# Shaping a nanobody against a bacterial PIN domain protein

The target, a bacterial PIN domain-containing protein, was represented by this sequence: MKLISSDTNVWIDFLTIDRLDLPFKLPLIYLMNHEAIYNELVEPKGLSKKLLDLGLQGTELFEEEFFLAEVYRQRYQKLSVFDSIALAIAKHRVIPLLTGDGALRKAAKKEGVEVIGTIKLLDMLFENQIVDQIEYVECLRLFLTHNGGFIRLPTDELLKRIDQFE

The starting binder was a nanobody of 120 residues: EVQLVESGGGVVQPGGSLRLSCAASGFTISRYVMSWVRQAPGKGPEWVSSILPNAGYTYYADSVKGRFTISRDNSKNTLYLQMNSLRPEDTALYYCAREGLFGLGGYDKSSQGTLVTVSS

This is the structural model for those sequences.
Amino acid sequence: MKLISSDTNVWIDFLTIDRLDLPFKLPLIYLMNHEAIYNELVEPKGLSKKLLDLGLQGTELFEEEFFLAEVYRQRYQKLSVFDSIALAIAKHRVIPLLTGDGALRKAAKKEGVEVIGTIKLLDMLFENQIVDQIEYVECLRLFLTHNGGFIRLPTDELLKRIDQFE
Amino acid sequence: EVQLVESGGGVVQPGGSLRLSCAASGFTISRYVMSWVRQAPGKGPEWVSSILPNAGYTYYADSVKGRFTISRDNSKNTLYLQMNSLRPEDTALYYCAREGLFGLGGYDKSSQGTLVTVSS
């Protein structure tokens, strides 16, 4: 099982299409700071409990990660404190970062942290035969339909994948 | 309506102290990451300090660490910034801000700002 540091927005993407179950079918362990779980995942009510029941794992920060998060918050003024914490965990533990946020993705690339986003995660589900072609395309179309509201995904990447099978 | 109203700015000599207050209404400050931000004349905004929800862990920019202390009083729904050992380079417009939820970057609400001038 590979560890992955997680921020909030990928969970919102899968929640919006009513498929929060799918990421947890991959052989990945999703880490998130305890404070972020209990303070960012409060809406809709019960989201944090649902994610923990599905397999999301809370973690405490190492002292080094606390200070690294301060560095990142200062260095990358567009990141929230919880974004900076997720990046610090990924950097310090040498694991990928799960995010769809553009500012966090750019910061991660500058820090040499591998980024996995919503579309990549769905690709992995298809590549690992957890979802078939029909379900994969259906998820892509749902992302496309909800894009521009709570979901902010690159429209061209969604269409390219849909067009490959239709 | 969500509002943030700050106070406590003014003119102070180098080495002096000030305490800024930020009264919140329309939301509970202990449920959000609350931040102080400053903007010096002719410069962009600079993050100063944050306090996390609930347990209240605090984070500081390197330039203010050891001199500034962020705190809150949940019974008054008020955020504070205690500024000690002030230097001329701390001169700025200081405002408080609430960080957005659900991975939405940036501040979703900010106060107007209070001017702090450090000069002899």

The site was mostly helical. Target residues V81 and F82 formed a hydrophobic center, flanked by E35 and N39 on one side and by the helix bearing F66, E70, R73 and Q74 on the other. The nanobody's third complementarity-determining region (CDR3) reached from target R73 and S80 across to T8, I12 and E43.

All structures and binding outcomes described here were computed, and none was measured. Numbering is sequential along each chain and follows no antibody scheme. In each round, a script made one mutation in the parent, meaning the best design so far.

## CDR3 and the rim of the site

Round 1 made L101R in CDR3, where the leucine had only grazed target N39. The predicted verdict was a large improvement in binding, and the variant became the parent. R101 lay against target V42. Its longer reach probably helped, and its positive charge may have suited an acidic stretch that includes target E40 and E43, although no salt bridge appeared.

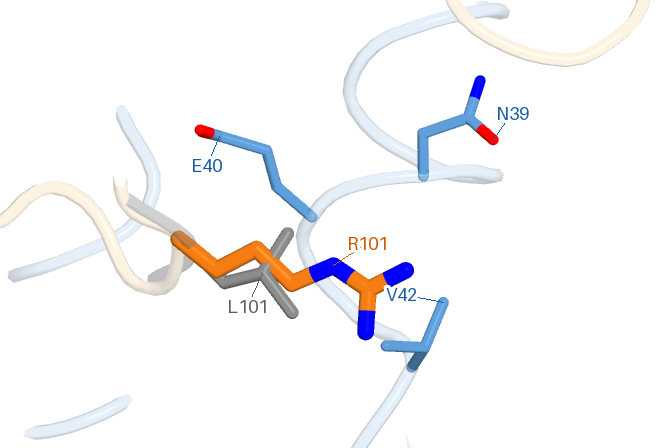
L101R is shown near target N39, E40 and V42, with the old side chain gray, the new one orange and target residues blue. Throughout, dashed lines are the polar contacts of just the one model drawn; the description keeps to bonds found in a majority of the models.

Round 2 introduced G106L at a CDR3 glycine that lightly brushed target K78. With this mutation, the binder was predicted to grip the target far worse, so the parent stood. No reliable bound arrangement emerged. In this parent, the loop may have needed glycine's flexibility or lacked room for leucine.

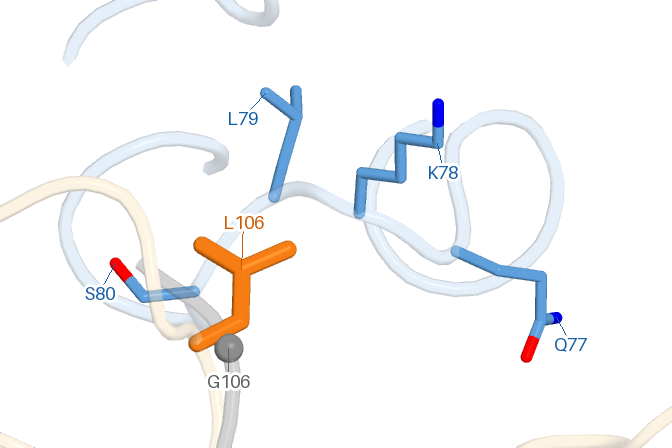
G106L is overlaid on the parent's pose beside target Q77, K78, L79 and S80.

Round 3 made L104R, replacing a CDR3 leucine that had no consistent contact with the target. Predicted affinity improved, and L101R+L104R became the parent. R104 formed a hydrogen bond to the backbone of target F150, while binder A61 lost contact with target Q74. Arginine plausibly supplied an extra anchor, since its side chain can donate hydrogen bonds and leucine's cannot.

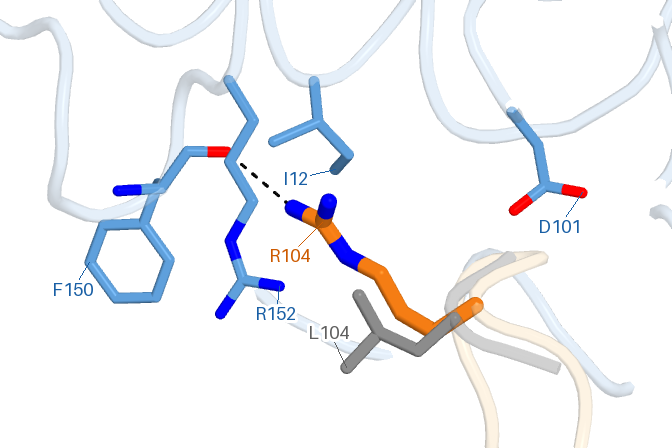
L104R is shown with target I12, D101, F150 and R152.

## CDR2 and its flanking strands

Round 4 tested Y59F on the strand following CDR2, where the tyrosine rested against target F66, E70 and V81. In the model, the mutation appeared to leave binding about the same, and it was not kept. F59 retained those partners and added target A69. Elsewhere, binder E99 gained packing with target V81 and binder R101 bonded to the backbone of target N39, while binder L52 left target E35. The hydroxyl therefore seemed dispensable.

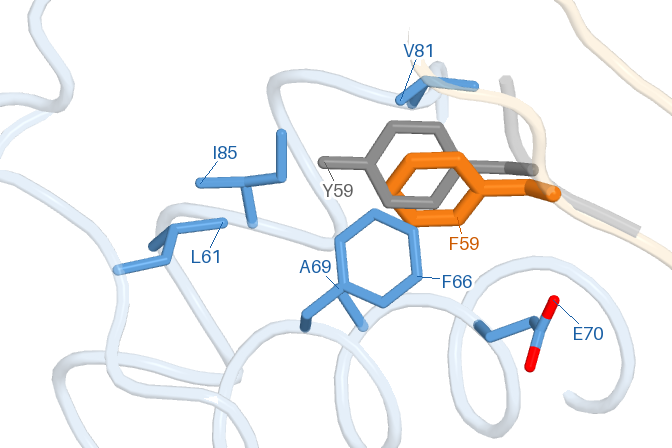
Y59F is shown among target F66, A69, E70 and V81.

Round 5 placed S50K at the base of CDR2, where the serine made only slight contact with target V81. The variant was predicted to bind far worse than the parent and was discarded. It could not be placed on the target with confidence. A long, charged side chain probably fitted poorly so near the hydrophobic center.

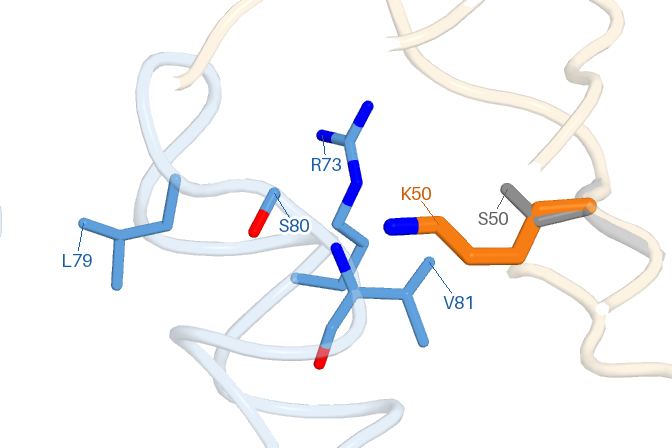
S50K is overlaid on the parent's pose near target R73, L79, S80 and V81.

Round 6 made P53S within CDR2, removing a proline that lay against target N39 and F82. The modelled complex was about as tight as the parent's, and proline stayed. S53 formed a hydrogen bond to target N39 as binder N54 lost its own. Binder Y57 and Y59 gained interactions with target F66, as did binder D62 with target Q74. These gains may have balanced the losses.

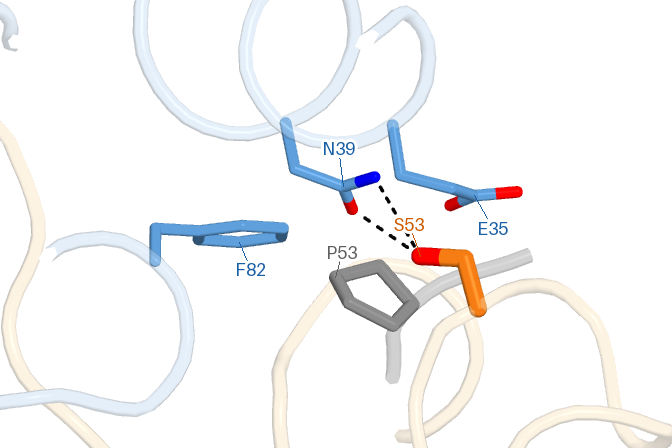
P53S is shown with target E35, N39 and F82.

Round 7 tried T58S at the end of CDR2, where the threonine skimmed target F66 and E70. The prediction was essentially no change in binding, and the parent remained. S58 was just as peripheral, although binder Y57 lost contact with target E35. The threonine's methyl group apparently contributed little.

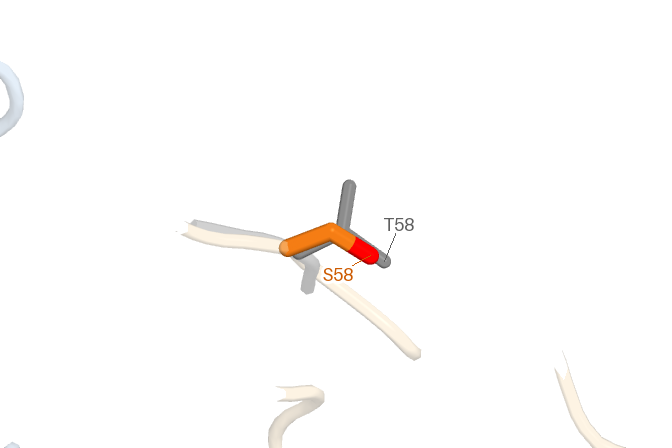
T58S is shown with no target residue close enough to be drawn.

## Around the target's F66–Q74 helix

Round 8 introduced Y107E in CDR3, where the tyrosine formed a hydrogen bond with target R73. This binder was expected to hold the target about equally well and was not adopted. E107 made a salt bridge with that arginine, while binder W47 and A61 gained contacts with target E70 and Q74, respectively. One polar interaction seemed to substitute for another, perhaps because the cost of stripping water from glutamate offset the attraction.

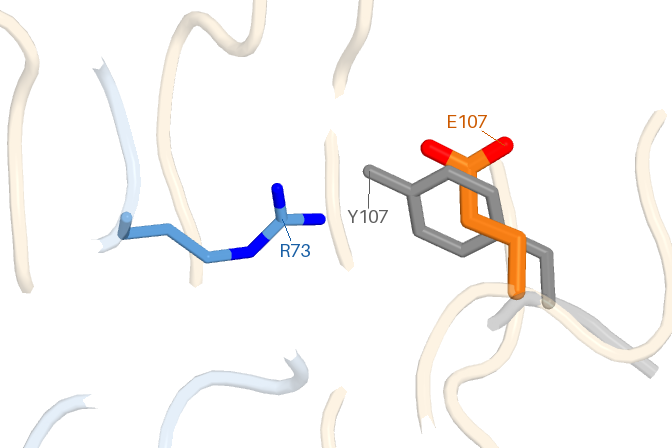
Y107E is shown beside target R73.

Round 9 made Y59A, removing the ring that met target F66, E70 and V81. Predicted affinity fell sharply, and tyrosine was retained. The variant had no dependable pose. Set beside Y59F, the result suggested that the ring filled a space that alanine could not.

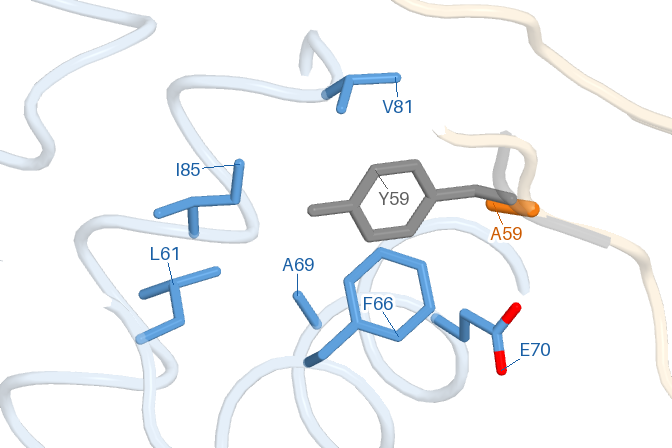
Y59A is shown among target L61, F66, E70, V81 and I85.

Round 10 tested S35I just after CDR1, at a serine in marginal contact with target R73. As modelled, the mutation appeared to impair binding, and it was dropped. I35 engaged the arginine no more closely, while binder Y107 lost its hydrogen bond to it and binder P53 left target F82. The bulkier, branched side chain may have displaced its neighbors.

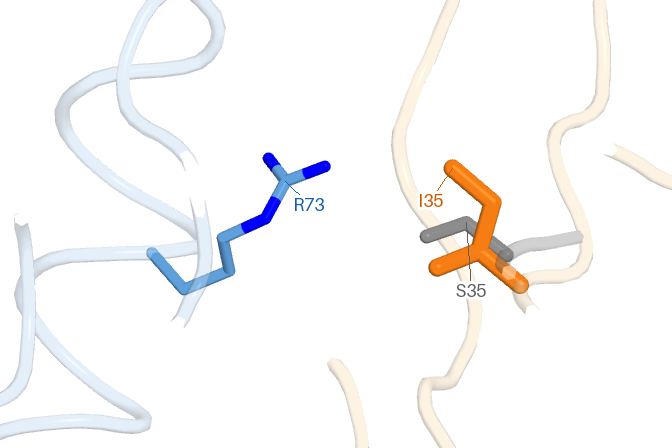
S35I is shown beside target R73.

## Either side of the hydrophobic center

Round 11 made P53I at the proline resting on target N39 and F82. The variant was predicted to bind about as well as the parent, which stayed in place. I53 kept both contacts, and its backbone formed a hydrogen bond to target E35. Binder N54 shifted from target N39 to E35, binder Y57 shifted from target E35 to F66, and binder L52 left target F82. As with serine, CDR2 seemed able to trade contacts without net benefit.

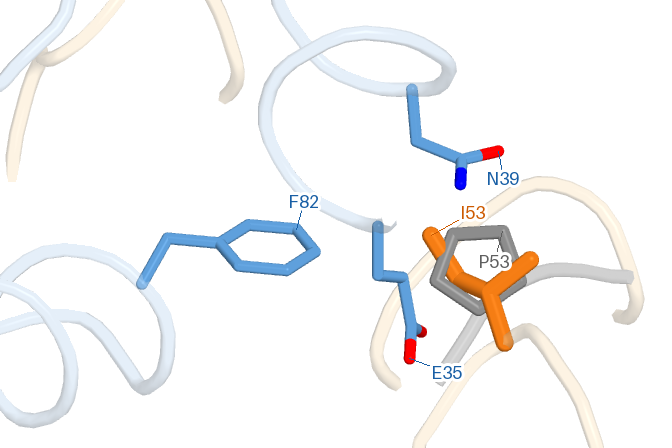
P53I is shown with target E35, N39 and F82.

Round 12 introduced Y59R at the tyrosine lying against target F66, E70 and V81. The computed complex was likely much looser than the parent's, and the mutation was rejected. No trustworthy pose was obtained. Although arginine could in principle pair with target E70, its flexible, charged side chain was probably a poor substitute for a ring on this largely nonpolar patch.

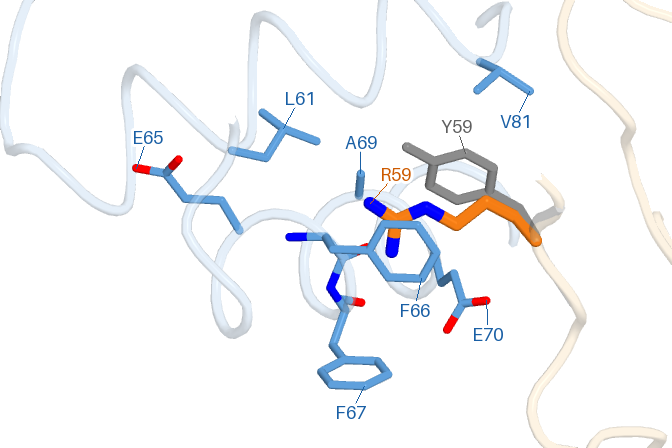
Y59R is overlaid on the parent's pose near target E65, F66, E70 and V81.

Round 13 tried S50R at the serine that grazed target V81. The predicted verdict was severe impairment of binding, so serine stayed. The model settled on no convincing arrangement. The parallel with lysine suggested limited room, though these two mutations could not separate the effect of size from that of positive charge.

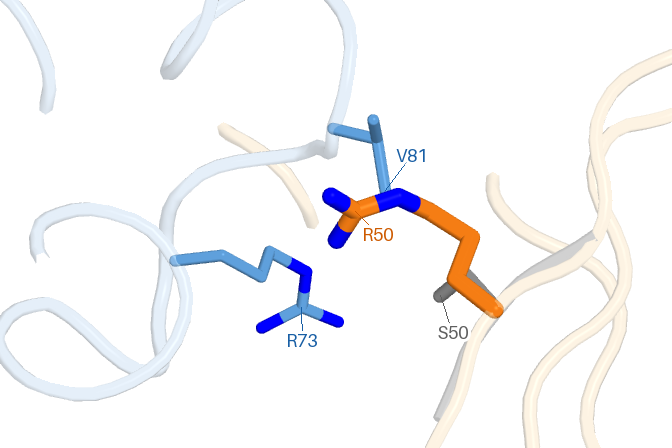
S50R is overlaid on the parent's pose near target R73 and V81.

Round 14 made Y59N, putting a small amide in place of the ring that contacted target F66, E70 and V81. This binder was predicted to grip far more weakly and was set aside. Its position on the target was uncertain. Together with the other substitutions here, it pointed to a need for a broad aromatic surface.

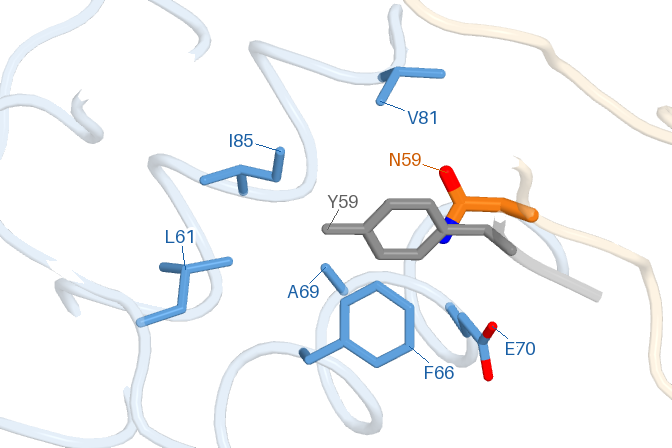
Y59N is shown among target F66, A69, E70 and V81.

## CDR3 and the target's Q77–S80 loop

Round 15 made G106L in the L101R+L104R parent, where the glycine shared a backbone-to-backbone hydrogen bond with target K78. Predicted affinity improved, and the mutation was kept. L106 settled against target K78 and S80. Binder Y57 gained packing with target F66, and binder Y59 bonded to that residue's backbone. Binder N54 switched its hydrogen bond from target N39 to E35, while binder L52 lost target E35 and F82.

The same mutation had fared far worse in round 2, and the two parents differed only by L104R. That arginine may have repositioned CDR3 so that a leucine could fit against the target loop.

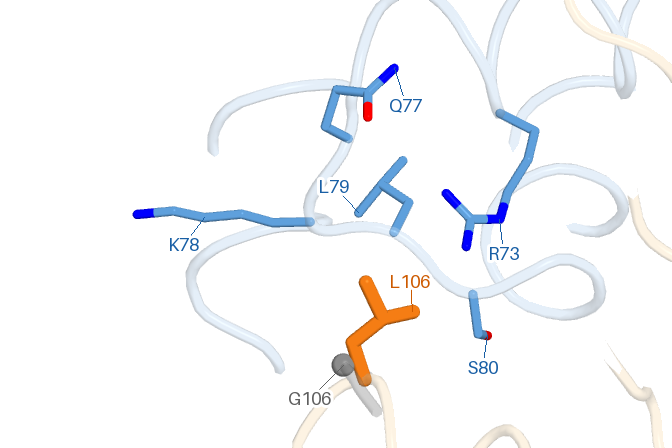
G106L is shown with target R73, Q77, K78, L79 and S80.

## The whole interface

The best design was L101R+L104R+G106L, which had a confidently modelled interface and was predicted to bind far better than the start: EVQLVESGGGVVQPGGSLRLSCAASGFTISRYVMSWVRQAPGKGPEWVSSILPNAGYTYYADSVKGRFTISRDNSKNTLYLQMNSLRPEDTALYYCAREGRFGRGLYDKSSQGTLVTVSS

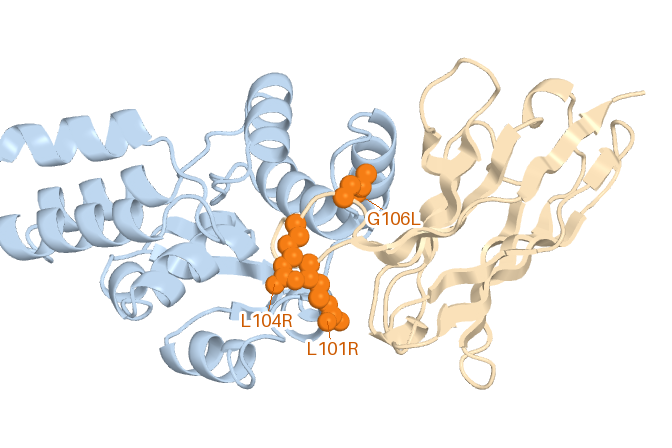
The whole complex is shown with the target pale blue, the binder pale orange and the side chains of L101R+L104R+G106L as orange spheres.

The predictions favored a binder that covered target V81, F82 and F66 with nonpolar surface, supplied by residues including V33, Y57 and an aromatic ring at position 59, either tyrosine or phenylalanine. Around this core, binder W47 lay against target R73 and Q74, while binder K65 and E99 formed salt bridges with target E70 and R73, respectively. Of these binder positions, only 59 was tested by mutation.

In CDR3, the predictions favored arginine at 101 and 104, and leucine at 106 only once R104 was present. Binder position 53 accepted proline, serine or isoleucine, 58 accepted threonine or serine, and 107 accepted tyrosine or glutamate as a partner for target R73. The changes to avoid for predicted binding were loss of the ring at 59, a long basic side chain at 50 and a bulky isoleucine at 35. At both 50 and 35, the small serine was preferred.